The target is a HicB-like antitoxin domain from a bacterium. Antitoxins of this family neutralise a partner toxin in the same cell. The binder was an antibody Fv, made of a heavy-chain domain (VH) and a light-chain domain (VL), and each chain was numbered sequentially from its first residue.

Target sequence: MYVNYTVQIWKEDSQFVAHAIPLDVMSSGQTPEAARIALDEAVHLFLVTAASMGTLEEILEETGYKLQDGNWVSPDLVAIEKHFVTVGVS

Starting design: VH: EVQLVESGGGLIQPGGSLRLSCAASGLTLSDNIMHWVRQAPGKGLEWVSVLYRRGSTAYADSVKGRFTISRNNSKNTLYLQMNSLRAEDTAIYYCARKLKHGPFSWGQGTLVTVSS VL: DIQMTQSPSSVSASVGDRVTITCRASQGILEGLAWYQQKPGKAPQLLIYAADKLESGVPPRFSGSGSGTDFTLTITSLQPEDFASYYCQQYFDSQSVTFGGGTKVEIK

The predicted pose of the binder on its target:
């Protein structure tokens, strides 16, 4: 069985945070690569633990996955955008 | 109280078709992962198919291309359409709900006999 | 698929005996294993889930153990109502749920 996910990495202070979407798993590291490696390990542990608890498929469906050709495929990512809004008085 | 009641079993000739039904009460089928499992007379349990809540399906290799799992949400009924039946498909067929803690809750079964 | 090898295929025992049934998975499944009891003409009934957790209403003479690939069901004092077939089930991979071949427990 194969489960895909999107990885988003950003810098926070002196470290990097990696986030697996849509699973909502996060890890950190001193470099982007270290954060990515830690994230992949955390995702693996999360998924195998959920499988052993019998909850994996429910979690995948709730987060938007669908089964395609024996693999769980996450929703298509269409865009990542920075938007601005002004919060204040007129 | 949750109940799963299978029906539609019977005697059919090889090559024939049959549709099994599983009427559910005490649960909403579209909120549950549902399975079919069969047991040949005097033999062990053999998984047949799964229907996930969002409609994805999977099948055992022995039935791929011949069996189709589906549901009708308004009737709260799960189906197994069985085509191109073979003698080795002879079994009691159970409808099963996957419990949230992993294992199955089972219906009473319906007997399918495939014989000339 | 994850193959489940269950042994023995049958056991002949007396009331009061300790009975041990084993299942081995072809690959690691952590604790994703259940045990069922099936009496003749009836649907399987859940005994143990998560390898070692007793389902509600199941007598404490039943116990499960194991993790990874090797699992055991133990009946510590066999009772007349325990004559049945027993099956393990891995639910680690729900796309291809597999069962052990079964163990028939008969009275001597």
């Amino acid at each position: 069985m194969y489960v895909n996910y999107t990885v988003q990495i950003w810098k926070e202070d002196s470290q990097f945070v990696a986030h697996a979407i849509p699973l909502d798993v996060m890890s950190s590291g001193q470099t982007p690569e270290a954060a990515r490696i830690a994230l992949d390990e955390a995702v693996h542990l999360f998924l195998v633990t959920a499988a052993s608890m019998g909850t994996l498929e429910e979690i995948l469906e709730e987060t938007g996955y669908k089964l395609q050709d024996g693999n769980w495929v996450s929703p298509d990512l269409v865009a990542i955008e920075k938007h601005f809004v002004t919060v204040g008085v007129s | 109280e949750v109940q799963l009641v299978e029906s539609g079993g019977g005697l059919i000739q090889p090559g024939g078709s049959l549709r099994l039904s599983c009427a559910a009460s005490g649960l909403t089928l579209s909120d549950n992962i549902m399975h079919w499992v069969r047991q040949a007379p005097g033999k062990g349990l053999e998984w047949v198919s799964v229907l996930y809540r969002r409609g994805s399906t999977a099948y055992a290799d022995s039935v791929k291309g011949r069996f189709t799992i589906s549901r009708n949400n308004s009737k709260n009924t799960l189906y197994l359409q069985m085509n191109s039946l073979r003698a080795e498909d002879t079994a009691i067929y159970y409808c099963a709900r996957k419990l949230k803690h992993g294992p199955f809750s089972w219906g009473q079964g319906t007997l399918v006999t495939v014989s000339s | 698929d994850i193959q489940m090898t269950q042994s023995p295929s049958s056991v002949s025992a007396s009331v009061g005996d300790r009975v041990t049934i084993t299942c081995r998975a072809s690959q690691g499944i952590l604790e994703g294993l259940a045990w069922y009891q099936q009496k003749p003409g009836k649907a399987p009934q859940l005994l143990i889930y998560a390898a070692d957790k007793l389902e509600s209403g199941v007598p404490p003479r039943f116990s499960g153990s194991g993790s990874g690939t090797d699992f055991t069901l133990t009946i510590t004092s066999l009772q007349p109502e325990d004559f049945a077939s027993y099956y393990c089930q891995q639910y680690f991979d729900s796309q291809s749920v597999t069962f052990g071949g079964g163990t028939k427990v008969e009275i001597k």

The site posed a mixed chemical problem. One helix presented a cluster of acids, Glu57, Glu58, Glu61 and Glu62. Beside it lay a greasy patch with Leu67 and Trp72, while Val48, Ala51 and Ser52 formed a smaller, flatter surface near Gly54. A binder had to answer negative charge and bury hydrophobic surface at the same time. Every structure and every verdict here was computed, and nothing was measured in a laboratory.

Each design was compared with the working design, the best so far, and its mutations were kept only if it did better.

## VH positions 52 and 54, VL position 31

This design combined VH tyrosine 52 to tryptophan, VH arginine 54 to glycine and VL glutamate 31 to tyrosine. It underperformed in silico, so the working design stayed unchanged. VH Tyr52 had packed against target Glu57, Glu61, Leu67 and Trp72, and VH Arg54 had packed against and hydrogen-bonded Glu61. VL Glu31 made only slight contact with Ser52. The model could not place the new side chains reliably. Glycine removed a positive charge beside an acid, which may have contributed, but the three effects cannot be separated.

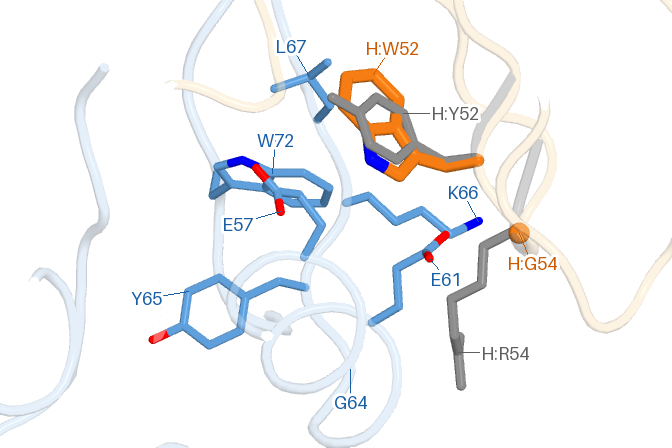
VH tyrosine 52 to tryptophan and arginine 54 to glycine, laid onto the earlier design's pose near target Glu57, Glu61, Leu67 and Trp72; old side chains are gray, new ones orange and target residues blue. The close-ups each come from a single predicted structure, whose polar contacts are dashed; some don't hold up in repeat predictions, and the text doesn't count them.

## VH tyrosine 52 to phenylalanine

This single mutation in CDR-H2 left predicted affinity about level, and it was not kept. Phe52 still packed against target Glu57, Leu67 and Trp72, though contact with Glu61 was lost, as was the packing of neighbouring VH Arg53 on Glu61. The shared aromatic ring probably explains the small effect, since most of the contact survived without the hydroxyl.

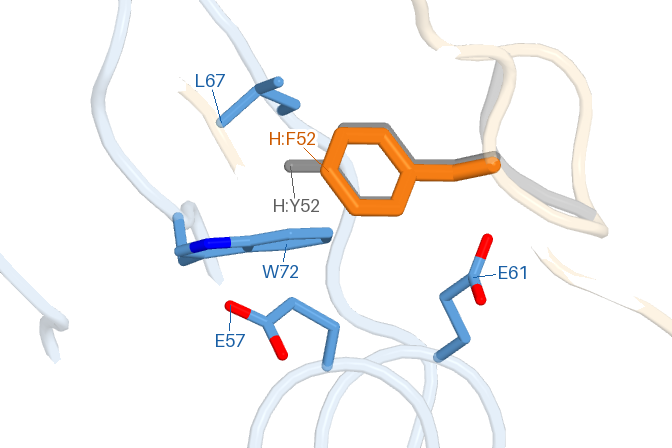
VH tyrosine 52 to phenylalanine, beside target Glu57, Glu61, Leu67 and Trp72.

## VH arginine 54 to lysine

Here too the modelled interface was essentially unchanged, and the working design stood. Arg54 had packed on target Glu61, with hydrogen bonds from both its backbone and its side chain. Lys54 kept the packing and the backbone bond but lost the side-chain one. Both residues are positively charged, which plausibly suits an acidic neighbour.

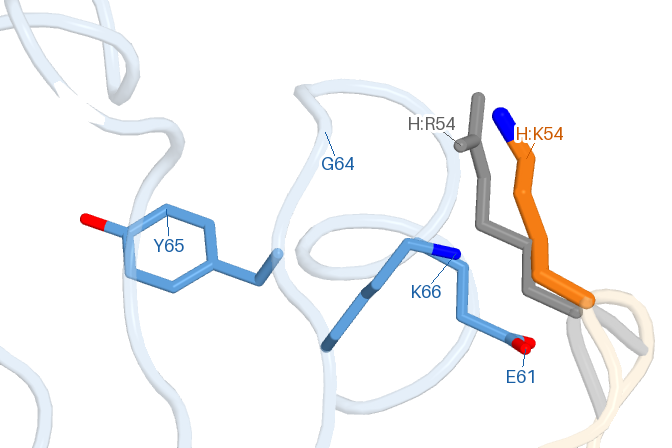
VH arginine 54 to lysine, near target Glu61, Gly64, Tyr65 and Lys66.

## VH position 56, VL positions 30 and 31

Three mutations came together: VH serine 56 to aspartate, VL leucine 30 to tyrosine and VL glutamate 31 to aspartate. The design performed on a par with the working design in silico and was set aside. Asp56 kept the side-chain hydrogen bond to the backbone of target Leu67 and added a salt bridge with Lys66. VL Tyr30 held its packing on Val48 but lost Ser52, and VL Asp31 touched Ser52 as lightly as glutamate had. A gain at one position may have been offset at another, but this design alone could not show it.

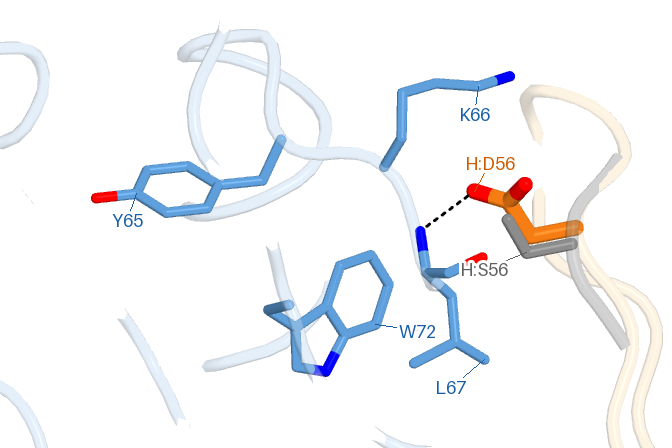
VH serine 56 to aspartate, near target Tyr65, Lys66, Leu67 and Trp72.

## VH position 52, VL positions 30 and 95

This design carried VH tyrosine 52 to arginine, VL leucine 30 to isoleucine and VL glutamine 95 to leucine. Predicted affinity decreased sharply, and none was kept. The working design had Tyr52 on the patch around target Leu67 and Trp72, Leu30 on Val48 and Ser52, and Gln95 against Leu67 and Gly70. No trustworthy placement emerged for the replacements. Putting a charged residue where an aromatic one met a greasy surface is a plausible cause, though the companions may share the blame.

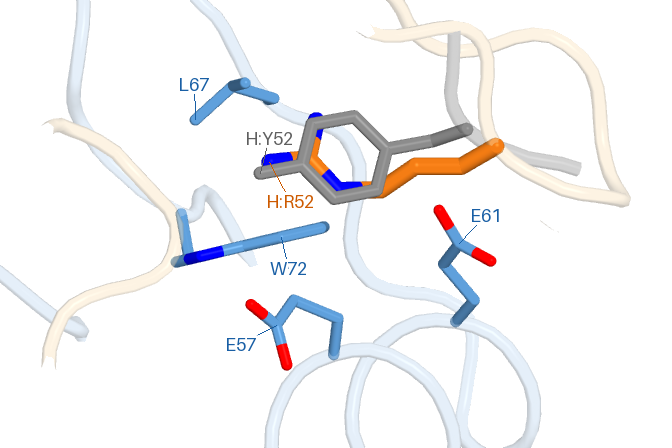
VH tyrosine 52 to arginine, beside target Glu57, Glu61, Leu67 and Trp72.

## VL serine 94 to arginine

The predicted effect of this CDR-L3 mutation was strongly negative, and serine stayed. Ser94 had packed on target Glu57 and hydrogen-bonded to it. Arginine might have been expected to pair with that acid, yet the model offered no reliable pose. Opposite charge alone was evidently not enough here, and the contacts do not say why.

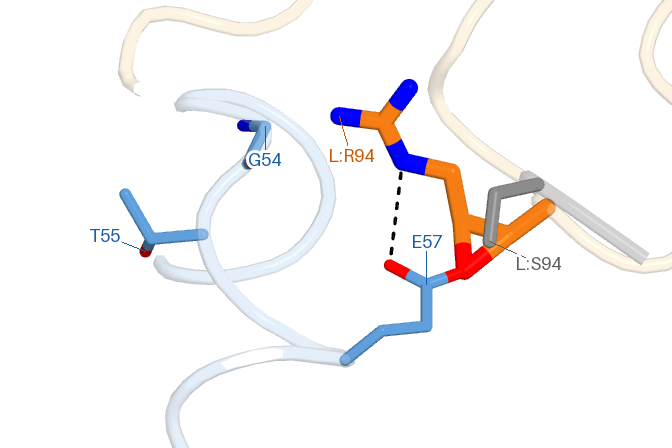
VL serine 94 to arginine, near target Gly54, Thr55 and Glu57.

## VH lysine 98 to proline

With this change in CDR-H3, the modelled interface deteriorated badly, and lysine was retained. Lys98 had formed a salt bridge with target Glu58, and its side chain had hydrogen-bonded to the backbone of Gly54. Proline has no charge and could replace neither interaction, which probably accounts for much of the loss.

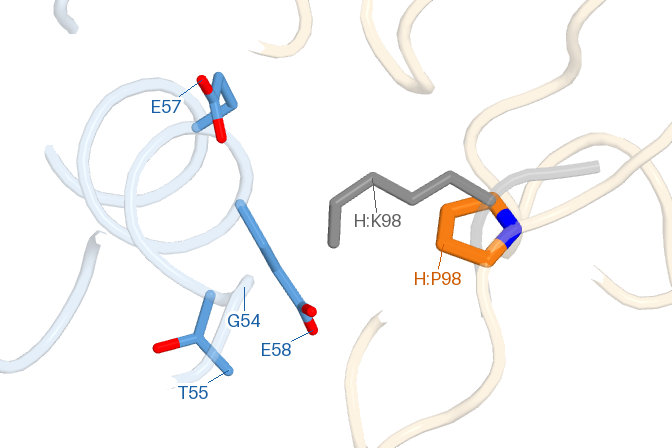
VH lysine 98 to proline, near target Gly54, Thr55, Glu57 and Glu58.

## VL serine 94 to leucine

This mutation outperformed the working design in silico, so Leu94 was carried forward. Ser94 had met only target Glu57, whereas Leu94 packed on Met1, Leu56, Glu57 and Trp72. Nearby, VH Tyr52 gained a hydrogen bond to Glu57, VH Lys98 packed on Glu57, and VL Gln95 exchanged Leu67 and Gly70 for Met1. The likeliest reason is that a greasy side chain found greasy partners.

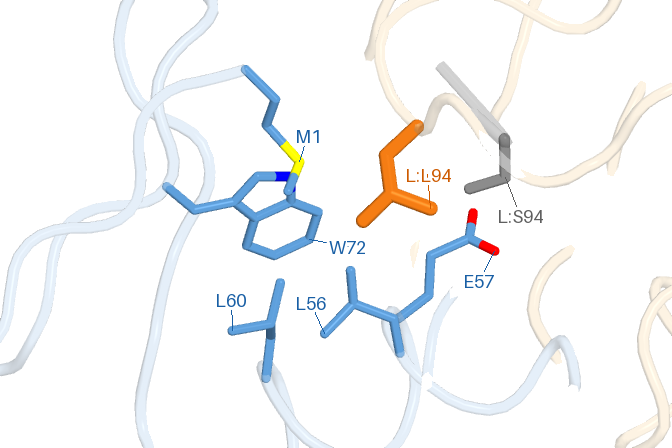
VL serine 94 to leucine, near target Met1, Leu56, Glu57, Leu60 and Trp72.

## VL tyrosine 91 to threonine

Predicted affinity fell heavily with this CDR-L3 mutation, and tyrosine stayed. Tyr91 had packed on target Gly54. Threonine is much smaller and lacks an aromatic ring, so it probably could not fill the same space. The model did not settle on a credible position for it.

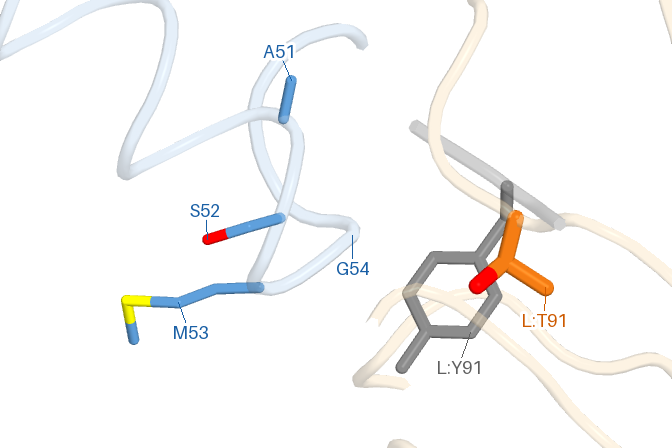
VL tyrosine 91 to threonine, near target Ala51, Ser52, Met53 and Gly54.

## VH arginine 53 to methionine

This CDR-H2 mutation produced no clear predicted change, and arginine was kept. Arg53 had made salt bridges with target Glu61 and Glu62 and a side-chain hydrogen bond to the backbone of Glu58. Met53 lost all of these, yet it still packed on Glu58 and Glu61 and kept its backbone hydrogen bond to Glu61. The remaining packing may have compensated for the lost charge pairs.

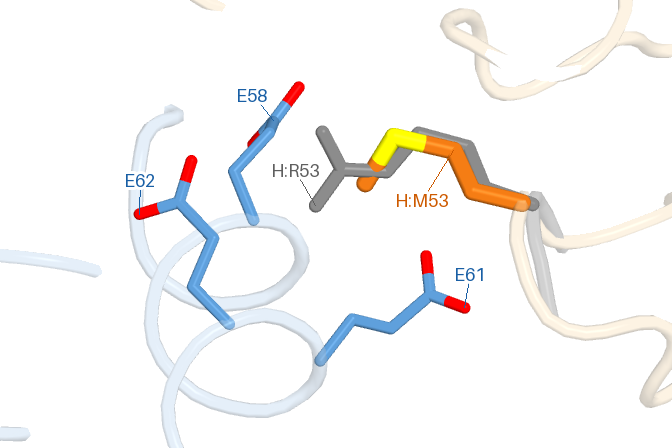
VH arginine 53 to methionine, near target Glu58, Glu61 and Glu62.

## VL tyrosine 91 to leucine

This design underperformed the working design in silico and was dropped. Leu91 lost the packing on target Gly54 and only grazed Ala51, although VL Gln95 regained contact with Leu67. Leucine is hydrophobic but not aromatic, so the ring itself seems to have mattered.

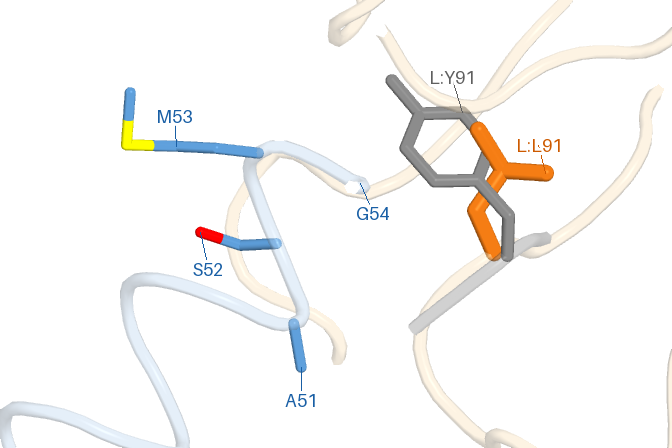
VL tyrosine 91 to leucine, near target Ala51, Ser52, Met53 and Gly54.

## VH positions 52, 57 and 98

VH tyrosine 52 to phenylalanine was joined by VH threonine 57 to histidine and VH lysine 98 to arginine. The modelled interface deteriorated greatly, and nothing was kept. Tyr52 had packed on target Glu57, Glu61, Leu67 and Trp72, Lys98 had bridged to Glu58, and Thr57 had made slight contact with Leu67. None of the new residues could be placed with confidence. Phenylalanine alone had been tolerated earlier, so suspicion falls on the companions or the combination, and the contacts cannot decide between them.

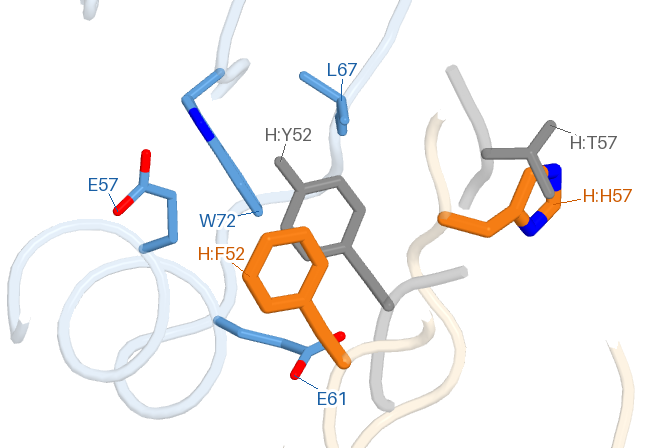
VH tyrosine 52 to phenylalanine and threonine 57 to histidine, near target Glu57, Glu61, Leu67 and Trp72.

## VL glutamate 31 to aspartate

The predicted effect of this small CDR-L1 change was strongly negative, and glutamate stayed. Glu31 had only brushed target Ser52, and both residues carry the same charge, so the contacts do not explain the drop. The same mutation had also been part of an earlier design that held level, which makes this verdict harder to interpret.

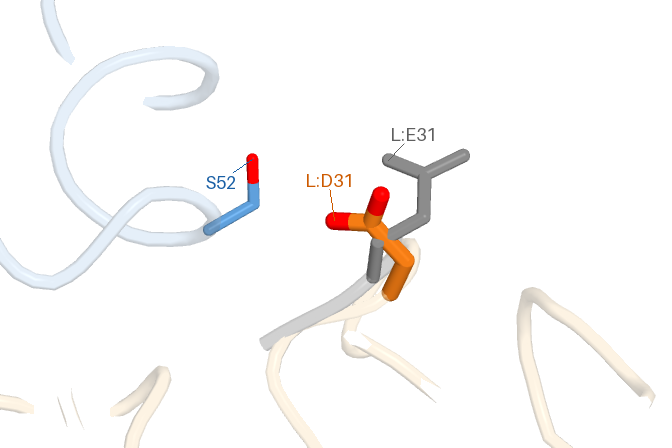
VL glutamate 31 to aspartate, near target Ser52.

## VH tyrosine 52 to arginine

Tested alone, this mutation again gave a large fall in predicted affinity, and tyrosine remained. Tyr52 had packed on target Glu57, Glu61, Leu67 and Trp72 and hydrogen-bonded to Glu57. Despite the nearby acids, arginine found no dependable pose, perhaps because it could not replace an aromatic ring against Leu67 and Trp72.

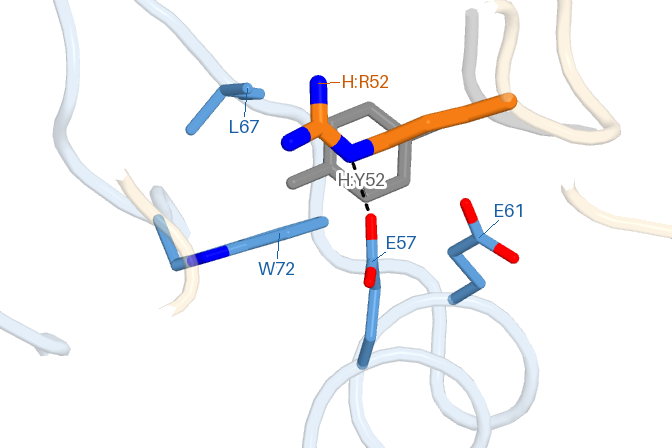
VH tyrosine 52 to arginine on its own, near target Glu57, Glu61, Leu67 and Trp72.

## VH serine 56 to aspartate

On its own in the working design, this mutation increased predicted affinity, and Asp56 was carried forward. Its listed contacts matched those of serine: packing on target Leu67 and a side-chain hydrogen bond to that residue's backbone. The new negative charge sat near Lys66, which may have helped, although no salt bridge appeared in this model.

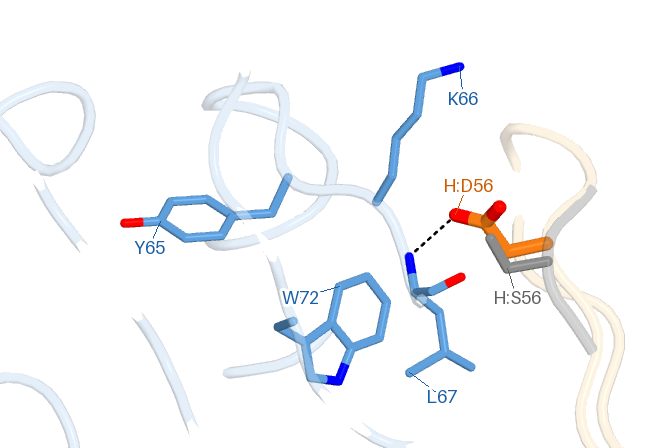
VH serine 56 to aspartate, near target Tyr65, Lys66, Leu67 and Trp72.

## VH position 52, VL positions 94 and 95

This design brought together VH tyrosine 52 to phenylalanine, VL leucine 94 to glycine and VL glutamine 95 to serine. The modelled interface improved, and all three were carried forward. Phe52 kept the packing on target Glu57, Glu61, Leu67 and Trp72. Gly94 gave up leucine's broad packing but made a backbone hydrogen bond to Glu57, and Ser95 lost glutamine's contacts with Met1 and Gly70. VL Asp93 now lay near Glu57, an unfavourable pairing of like charges. On balance the contacts do not explain the gain, and no single mutation can be credited.

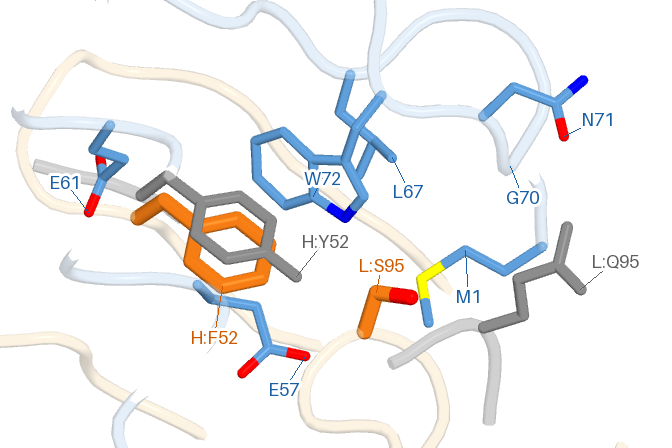
VH tyrosine 52 to phenylalanine and VL glutamine 95 to serine, near target Met1, Glu57, Glu61, Leu67, Gly70, Asn71 and Trp72.

## VH position 33, VL positions 29 and 91

The mutations were VH isoleucine 33 to methionine, VL isoleucine 29 to leucine and VL tyrosine 91 to tryptophan. Predicted affinity dropped steeply, and none was kept. Ile33 had packed on target Glu58, Tyr91 on Gly54, and Ile29 had lightly met Ser52. The model lost confidence in all three positions. Tryptophan's extra bulk may have been a problem, but the design does not isolate it.

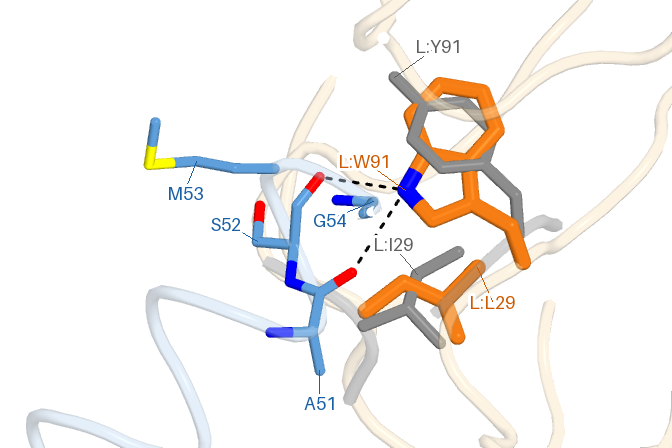
VL tyrosine 91 to tryptophan and isoleucine 29 to leucine, near target Ala51, Ser52, Met53 and Gly54.

## VH position 53, VL positions 91 and 94

This design paired VH arginine 53 to tyrosine with VL tyrosine 91 to histidine and VL glycine 94 to serine. It fell far behind the working design in silico, and the mutations were rejected. Tyr53 hydrogen-bonded to target Glu62 but lost the salt bridges with Glu61 and Glu62. His91 exchanged Gly54 for a hydrogen bond to the backbone of Ser52, while Ser94 kept the backbone bond to Glu57. VH Lys98 also lost its salt bridge with Glu58. Weaker charge pairing with the acidic helix is a reasonable inference, shared among three changes.

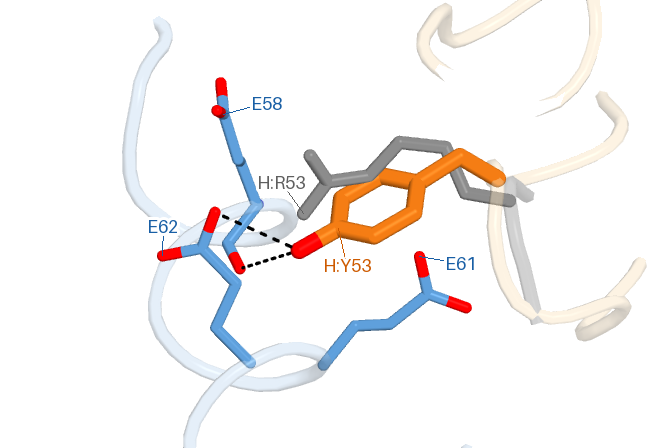
VH arginine 53 to tyrosine, near target Glu58, Glu61 and Glu62.

## The final design

The best design carried VH Phe52 and Asp56 with VL Gly94 and Ser95. Its predicted affinity was far better than that of the starting design, and its interface was modelled with confidence.

Final design: VH: EVQLVESGGGLIQPGGSLRLSCAASGLTLSDNIMHWVRQAPGKGLEWVSVLFRRGDTAYADSVKGRFTISRNNSKNTLYLQMNSLRAEDTAIYYCARKLKHGPFSWGQGTLVTVSS VL: DIQMTQSPSSVSASVGDRVTITCRASQGILEGLAWYQQKPGKAPQLLIYAADKLESGVPPRFSGSGSGTDFTLTITSLQPEDFASYYCQQYFDGSSVTFGGGTKVEIK

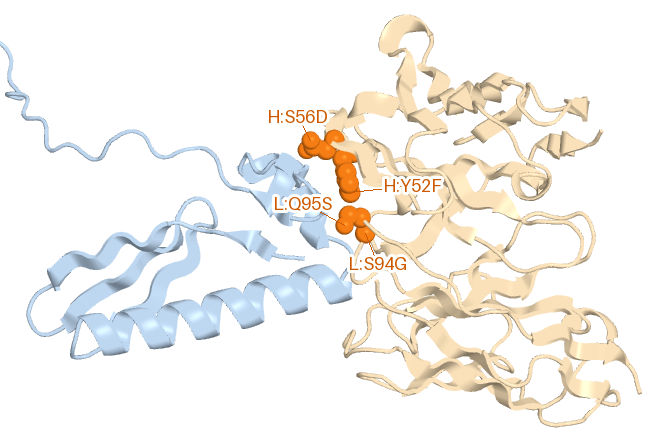
The whole final complex, with the target pale blue, the binder pale orange and the side chains that differ from the start shown as orange spheres.

## What this target wants from a binder

The predictions favoured an aromatic residue at VH 52, facing Leu67 and Trp72. Tyrosine and phenylalanine both served, arginine failed even alone, and tryptophan was tried only in company. Around the acids, they favoured lysine at VH 98, where proline failed badly and arginine was never isolated. At VH 54 a positive residue looked suitable, since lysine matched arginine. VH 53 was more forgiving: arginine made the charge pairs, but methionine held level.

VH 56 favoured aspartate near Lys66, although its benefit was clear only in the later background. VL 91 favoured tyrosine against Gly54, as every replacement tried scored worse, two of them alone. VL 94 accepted leucine or, alongside other changes, glycine, but not arginine. The value of serine at VL 95 remained unproven by itself.

The predictions advised against placing a charge on the greasy patch, removing the lysine that faced Glu58, or assuming that any positive residue near an acid would help.